# Binding beside the tryptophan of a thioredoxin domain

An exposed tryptophan, just ahead of a pair of cysteines, marks this site on a thioredoxin domain-containing protein from Obtectomera. A script mutated a 70-residue minibinder against it, and each candidate was compared with the template, meaning the best design so far. Every structure and every claim about binding here comes from computational prediction rather than measurement.

Target sequence: MCSALCHGLKSPARRLANLRVKNISTSIVHNETILVKNNDEFVNKVINNDKAVIVNFHAEWCEPCKILTPKLKELIEPHNNLDLAIVDVEENADLVHTFEVKAVPAVIAIRNGLVVDKFIGLVDTDMINNLIDRMSGKKKDDA

Starting binder: EIYYFALGDSVRVYIPAGSRHATIKYRVGDRERTVDFELLPPDDEDREAEVIFALDENGNVEVLVRYLDD

In silico complex, binder last:
């Protein structure tokens, strides 16, 4: 049981307790989908993230959001170098003001704490894949 | 409606007051694209909104919304 992987792990409950309980039990999020609750969480999980983060501003009353958000989750999931952050505009008025979000859905791409791309509305998959390609480190030609 | 863009162009679209949902179709070169969105905030009637579409150097569309009576 405690086989070849023991020698680097000093914790008594190595992989079996914490890893399996949290990551396997209900929602397997291999790319963490970040549910942003406030500005501090945005800074800690999006701005200070080593990965590029796709930020989706949405609202429960927003019908196009009901199509875009699941599509973003689906398209981002296979990319281990990207995270998805969900911001509900009704719960995050300060982020809405900071990013001047005037309509939903809105998508903002952040890398190294900087906004590198932004679009609004339910766009087609082609635009989303183009964004993902740019954010996964293929091109950085923002010039 | 269909709008035509060149690199660096923008177009001004007015959205009637009382409307929250908007669908805008536009064409960049020979590509047709659609943008569906819901406006913020949902409180006024007869408030015009200016939606500015701009094409950046990467072929991505930026969409900005500004309410004209505020």
């Amino acid at each position: 049981m405690c086989s070849a992987l023991c020698h680097g792990l000093k914790s008594p409950a190595r992989r079996l307790a914490n890893l399996r309980v949290k990551n396997i039990s209900t929602s397997i999020v291999h790319n963490e989908t970040i549910l942003v609750k406030n500005n501090d969480e945005f800074v800690n999980k999006v701005i200070n993230n080593d990965k590029a983060v796709i930020v989706n501003f949405h609202a429960e009353w927003c019908e196009p959001c009901k199509i875009l958000t699941p599509k973003l989750k689906e398209l981002i999931e296979p990319h281990n170098n990207l995270d998805l952050a969900i911001v509900d505009v009704e719960e995050n008025a300060d982020l809405v003001h900071t990013f001047e979000v005037k309509a939903v859905p809105a998508v903002i791409a952040i890398r190294n704490g900087l906004v590198v791309d932004k679009f609004i509305g339910l766009v087609d998959t082609d635009m989303i894949n183009n964004l993902i390609d740019r954010m996964s480190g293929k091109k950085k030609d923002d010039a | 409606e269909i709008y035509y863009f060149a690199l660096g162009d923008s177009v001004r679209v007015y959205i009637p007051a009382g409307s929250r949902h908007a669908t805008i179709k536009y064409r960049v070169g020979d590509r047709e694209r659609t943008v569906d969105f819901e406006l913020l905030p949902p409180d006024d009637e007869d408030r015009e909104a200016e939606v500015i579409f701009a094409l950046d150097e990467n072929g991505n569309v930026e969409v900005l919304v500004r309410y004209l009576d505020d």

## The strand beside the tryptophan

The binder's fourth strand lay along the target, with backbone hydrogen bonds from its Asp36, Glu38 and Leu40 to the target's Leu122, Val104 and Lys102, respectively.

The first candidate changed binder Leu39 to Tyr and Leu40 to Trp. Leu39 had only grazed the target, whereas Leu40 nestled among its Trp61, Val89, Lys102, Ala103 and Val104. The modelled interface deteriorated, and the binder could not be placed reliably. Tryptophan may have been too large, though the tyrosine could also have been responsible.

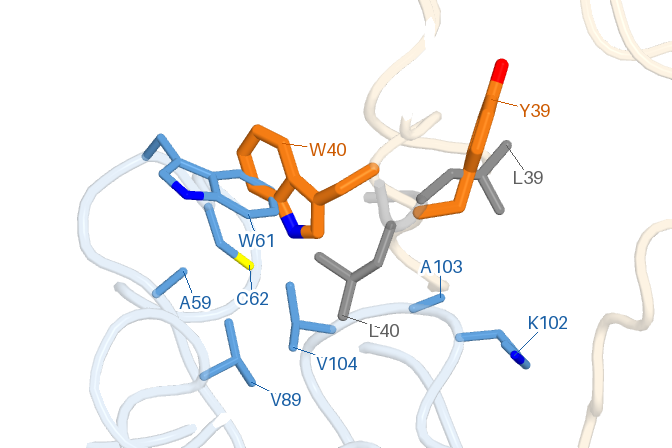
Leu40 to Trp and Leu39 to Tyr, overlaid on the template near target Trp61 and Lys102, with old side chains gray, new ones orange and target residues blue. Here and below, any dashes link polar atoms that lie close in one sampled model; the discussion ignores those that don't recur across predictions.

Next came Glu38 to Asp with Val65 to Trp. The glutamate had rested against target Trp61, Cys62 and Pro64, and the valine against Lys102. The pair was predicted to diminish binding and left the binder's position uncertain. Aspartate holds its charge closer to the backbone, perhaps awkwardly on this nonpolar patch, but its effect was not isolated.

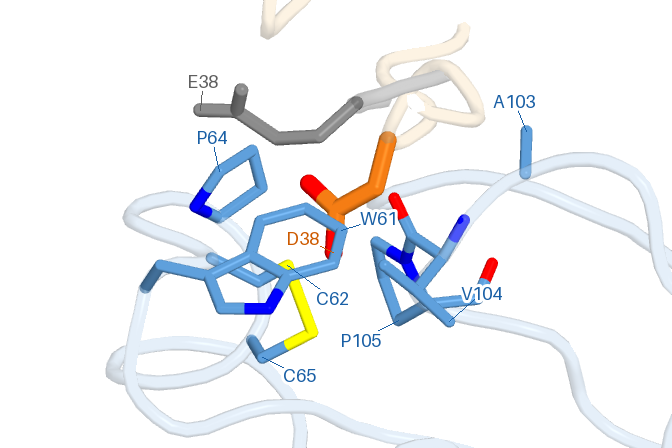
Glu38 to Asp, overlaid on the template near target Trp61, Cys62 and Pro64.

Leu40 to Gln altered the leucine beside target Trp61, while Asn58 to Lys replaced a loop residue that brushed target Arg134. Again the modelled interface deteriorated, with no dependable docking. A polar amide in a greasy hollow, or a lysine near an arginine, could explain this.

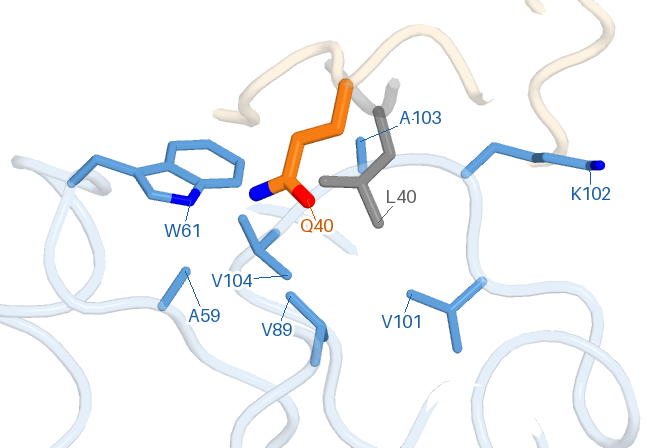
Leu40 to Gln, overlaid on the template near target Trp61, Val89 and Val104.

Glu38 to Asp, facing target Trp61 and Pro64, was then paired with Leu39 to Lys at the site's fringe. These mutations were predicted to diminish binding, and no trustworthy complex emerged. Suspicion of the aspartate grew, although it had never been tested alone.

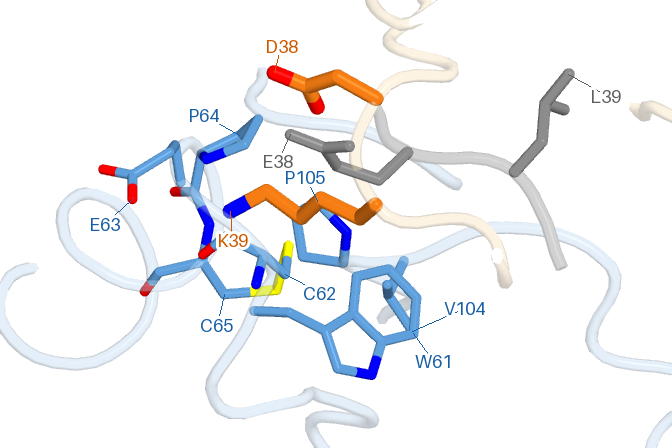
Glu38 to Asp and Leu39 to Lys, overlaid on the template near target Trp61 and Pro64.

Another candidate took Asp36 to Val and Glu38 to Val, replacing acids that both touched target Pro64. The modelled interface improved, and this became the template. Both valines kept their backbone hydrogen bonds and met Pro64, with Val38 still against Trp61. Binder Val35 gained target Val123, while binder His21 left Pro64 and Leu40 left Val89. Valine favors strands and suits nonpolar rings, which plausibly helped, but neither mutation could take sole credit.

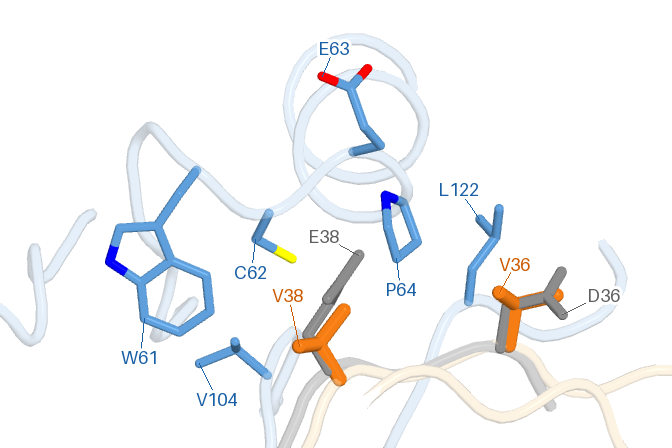
Asp36 to Val and Glu38 to Val beside target Trp61, Pro64, Val104 and Leu122.

Leu40 to Glu and Val63 to Ala followed, at residues lying against the target's Val101 to Val104 stretch and its Ile120, respectively. The modelled interface deteriorated, and no convincing placement remained. Burying a charge and trimming a hydrophobic contact could each have been costly.

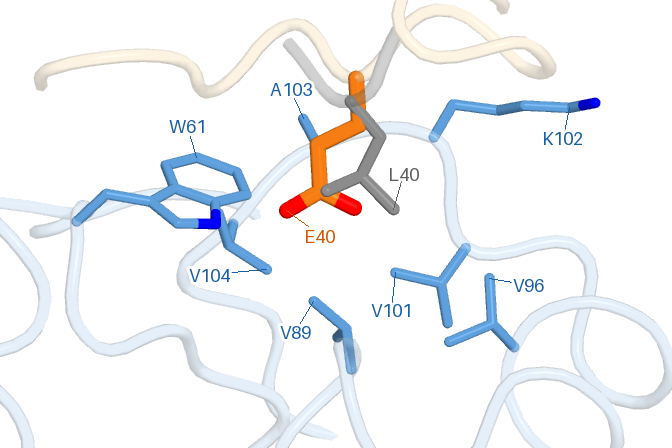
Leu40 to Glu, overlaid on the template near target Trp61, Val96 and Val101.

Phe37 to Tyr and Val38 to Phe changed residues that touched target Ala103, and Trp61 and Pro64, respectively. This combination was predicted to diminish binding. The binder shifted: Tyr37 met target Lys102, and Phe38 took over the hollow and backbone bond previously held by Leu40. Val36 lost its bond to target Leu122, and Arg33 its salt bridge to target Asp126. The large ring may have pulled the strand out of register.

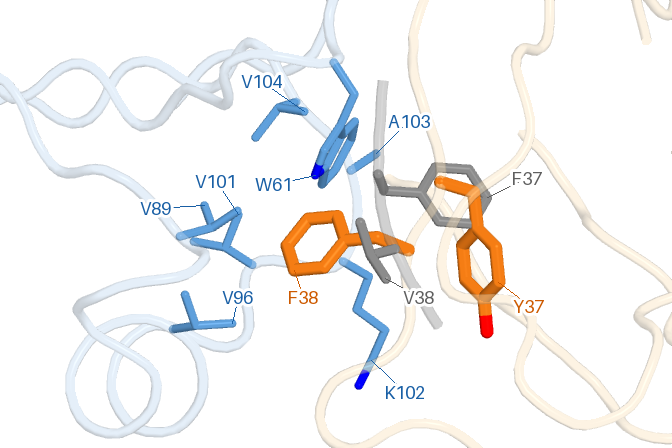
Val38 to Phe and Phe37 to Tyr near target Trp61, Val96 and Lys102, with the template overlaid on the candidate.

Val36 to Ala shortened the side chain against target Pro64, and Leu39 to His replaced one skimming Lys102 and Ala103. The modelled interface deteriorated sharply, leaving no reliable arrangement. Alanine offers less surface and favors strands less, though histidine's share was unknown.

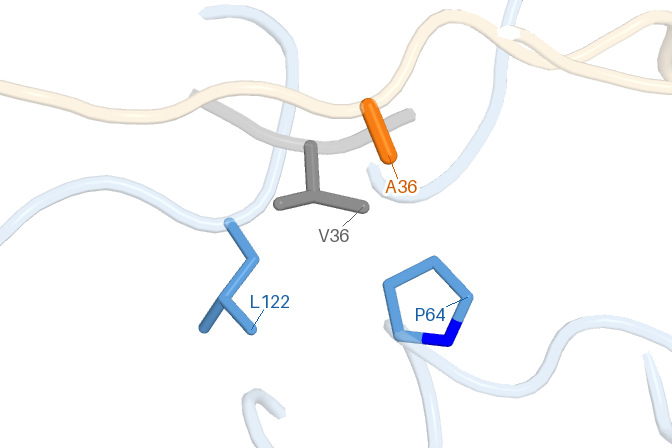
Val36 to Ala, overlaid on the template near target Pro64 and Leu122.

## Around the central strand

Thr34 to Arg was tried alone, where the threonine had lightly touched target Leu122, Val123 and Asp124. It was predicted to boost binding and was carried forward. The arginine's own contacts stayed faint, but binder Leu40 regained target Val89, and binder Tyr67 settled against Lys102 and hydrogen-bonded to its backbone. Attraction to the acidic Asp124 was possible, although no salt bridge appeared.

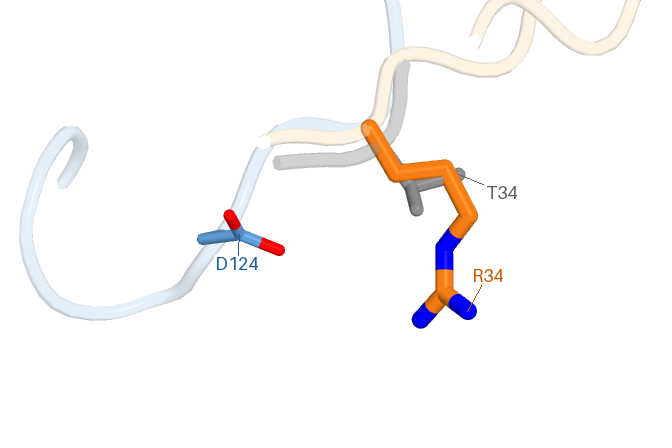
Thr34 to Arg near target Asp124.

Val65 to Leu lengthened a side chain resting on target Lys102. The modelled interface deteriorated. Leucine still reached the lysine, but binder Tyr67 lost its hold there, suggesting that the extra bulk interfered.

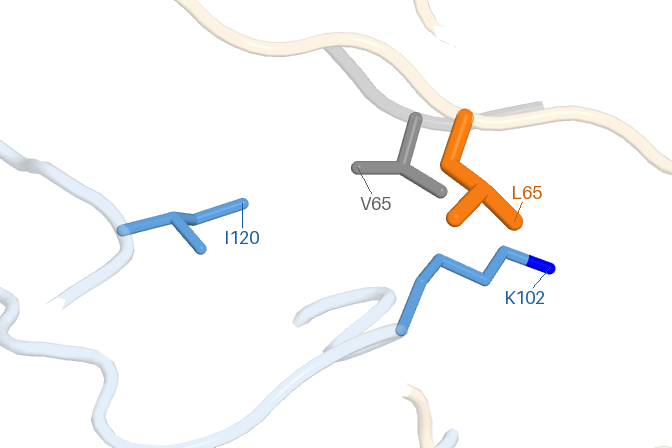
Val65 to Leu near target Lys102 and Ile120.

Ile2 to Val, which involved no steady target contact, came with Leu39 to Pro at the margin of target Lys102 and Ala103. Together they were predicted to diminish binding severely, and the docking became unreliable. Proline lacks a backbone amide hydrogen and probably disrupted the strand between two anchoring residues.

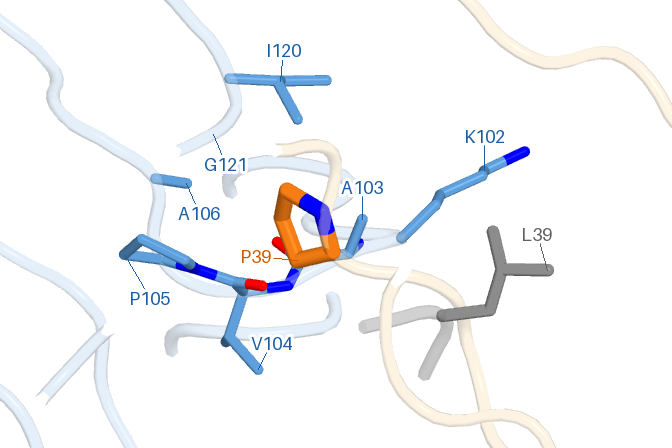
Leu39 to Pro, overlaid on the template near target Lys102, Ala103 and Val104.

Val38 to Thr swapped a methyl for a hydroxyl against target Trp61 and Pro64. The modelled interface deteriorated. Threonine kept Trp61 and the backbone bond to Val104 but lost Pro64, and binder Tyr67 let go of Lys102. Because the shapes are so similar, this lone mutation pointed to a preference for nonpolar surface.

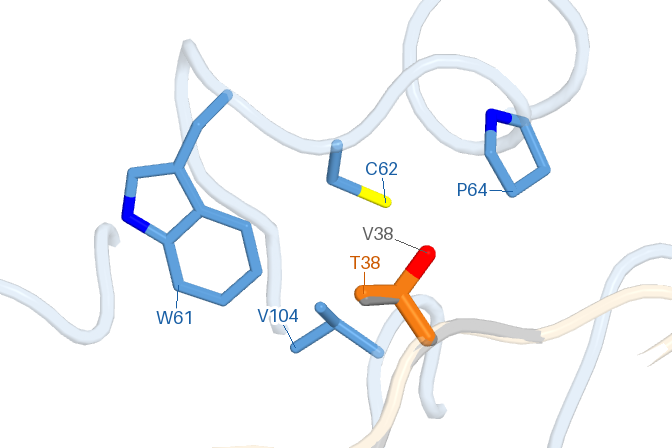
Val38 to Thr near target Trp61, Pro64 and Val104.

## The rim of the site

Arg20 to Ala shortened a binder loop residue that just reached target Trp61. The change was predicted to diminish binding. Alanine made no steady contact, Leu40 lost target Val89 and Tyr67 lost target Lys102, although Asn58 gained target Arg134.

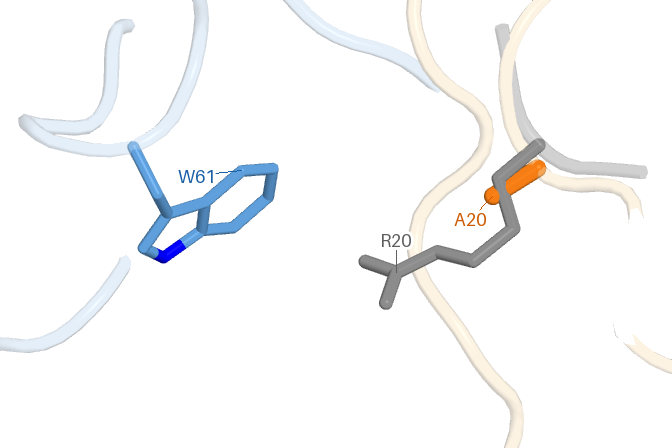
Arg20 to Ala near target Trp61.

Arg20 to Met put a long, neutral chain at the same spot beside Trp61. Here too the modelled interface deteriorated. Methionine found no lasting partner, and the same contacts disappeared, while binder Asn60 gained target Lys118 and Phe119. Length alone apparently could not replace arginine.

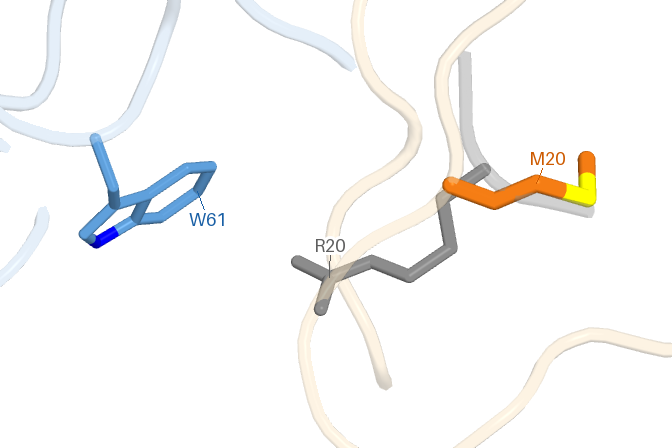
Arg20 to Met near target Trp61.

Arg31 to Tyr replaced a salt-bridge partner of target Asp126, and Leu40 to Val shortened the residue touching target Trp61, Val89 and Lys102. The modelled interface held about steady, so the template stayed. Tyr31 had no stable contact, but Val40 kept the backbone bond and lay against Lys102, Ala103 and Val104, while binder Arg33 leaned on target Asp124. A smaller hydrophobe seemed tolerable, unless the two effects offset each other.

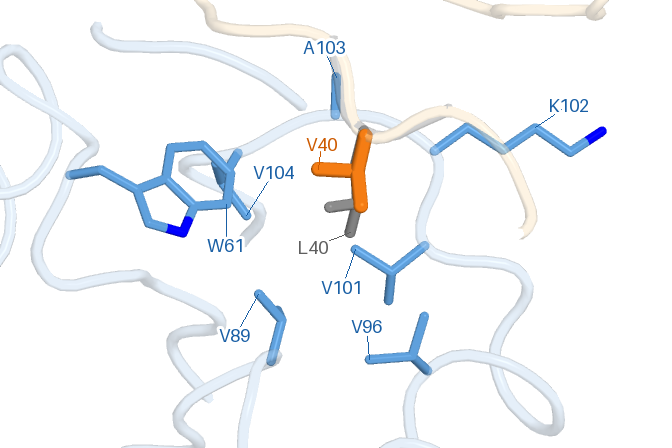
Leu40 to Val near target Trp61, Lys102 and Val104.

Arg20 to Val and Arg34 to Ile changed residues loosely associated with target Trp61 and Leu122 to Asp124, respectively. Binding was predicted to diminish. Val20 had no steady partner, and Ile34 merely brushed Leu122. Such faint contacts explained little, though losing positive charge may have mattered.

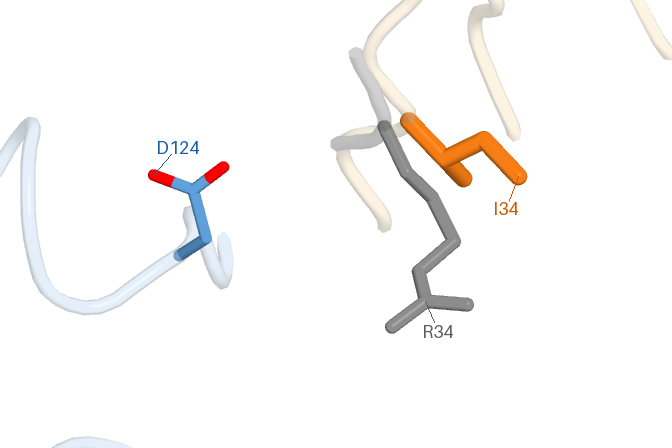
Arg34 to Ile near target Asp124.

## The target's edge strand

Asp43 to Glu, in a loop without steady target contact, was combined with binder Val61 to Pro, where the valine had grazed target Met127. The modelled interface improved greatly, making this the template. Glu43 remained unengaged, but Pro61 touched target Val123 and formed a backbone hydrogen bond with Ile120, necessarily through its own carbonyl. Binder Asn58 and Asn60 bonded to target Asp117, and Pro41 took over Trp61 from Leu40. Tyr67 lost Lys102, so that contact was evidently dispensable. Proline may have fixed the backbone in a useful shape, though it was not tested alone.

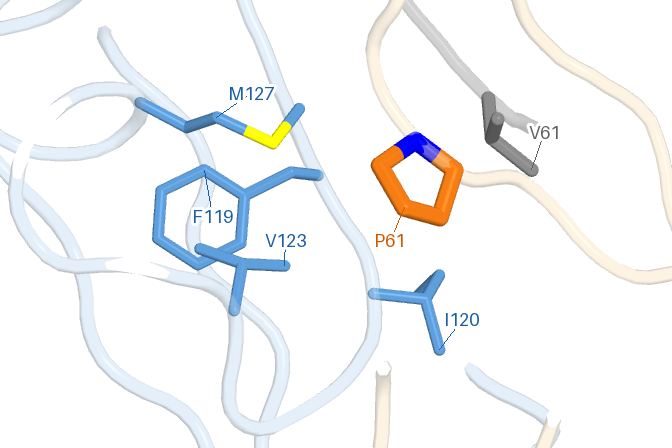
Binder Val61 to Pro near target Ile120, Val123 and Met127, with the preceding template overlaid on the candidate.

Asp56 to Asn neutralized an acid close to target Asp117, and Asp70 to Gln changed the unengaged terminus. Predicted binding was essentially unchanged, and neither mutation was kept. Asn56 hydrogen-bonded to Asp117 and the backbone of Lys118, so relieving an apparent repulsion brought no clear benefit in this pairing.

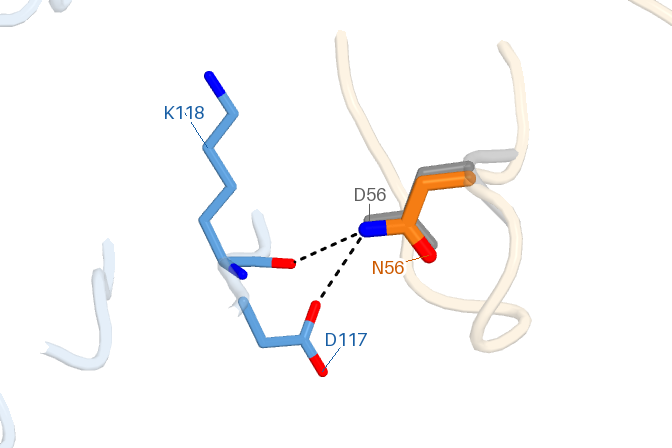
Asp56 to Asn near target Asp117 and Lys118.

## The whole interface

The best design carried Thr34 to Arg, Asp36 to Val, Glu38 to Val, Asp43 to Glu and Val61 to Pro. Its interface was confidently modelled, and its predicted binding far exceeded the starting binder's.

Final binder: EIYYFALGDSVRVYIPAGSRHATIKYRVGDRERRVVFVLLPPEDEDREAEVIFALDENGNPEVLVRYLDD

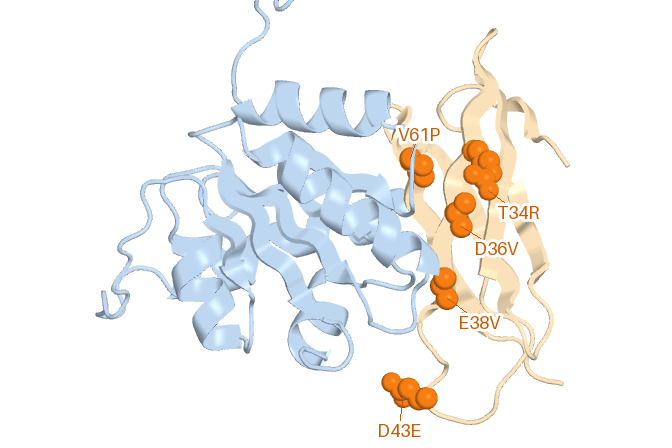
The final complex, with the target pale blue, the binder pale orange and mutated side chains as orange spheres.

The predictions favored a strand anchored by backbone bonds from binder positions 36, 38 and 40 to target Leu122, Val104 and Lys102. Valines at 36 and 38 suited the surface around target Pro64 and Trp61, and leucine, or possibly valine, suited position 40. On the neighboring strand, binder Pro61 and Val63 met target Ile120 and Val65 met Lys102. Polar residues fitted the edges: Asn58 and Asn60 by target Asp117, Glu62 by Lys118, and Arg31 and Arg33 by the acidic Asp124 and Asp126 patch. Arginine was also preferred at 20 and 34, for less obvious reasons.

The predictions discouraged polar or aromatic replacements for Val38 and Leu40, extra bulk at 65, and replacing Leu39, especially with proline. Many of these warnings came from paired mutations and remained tentative.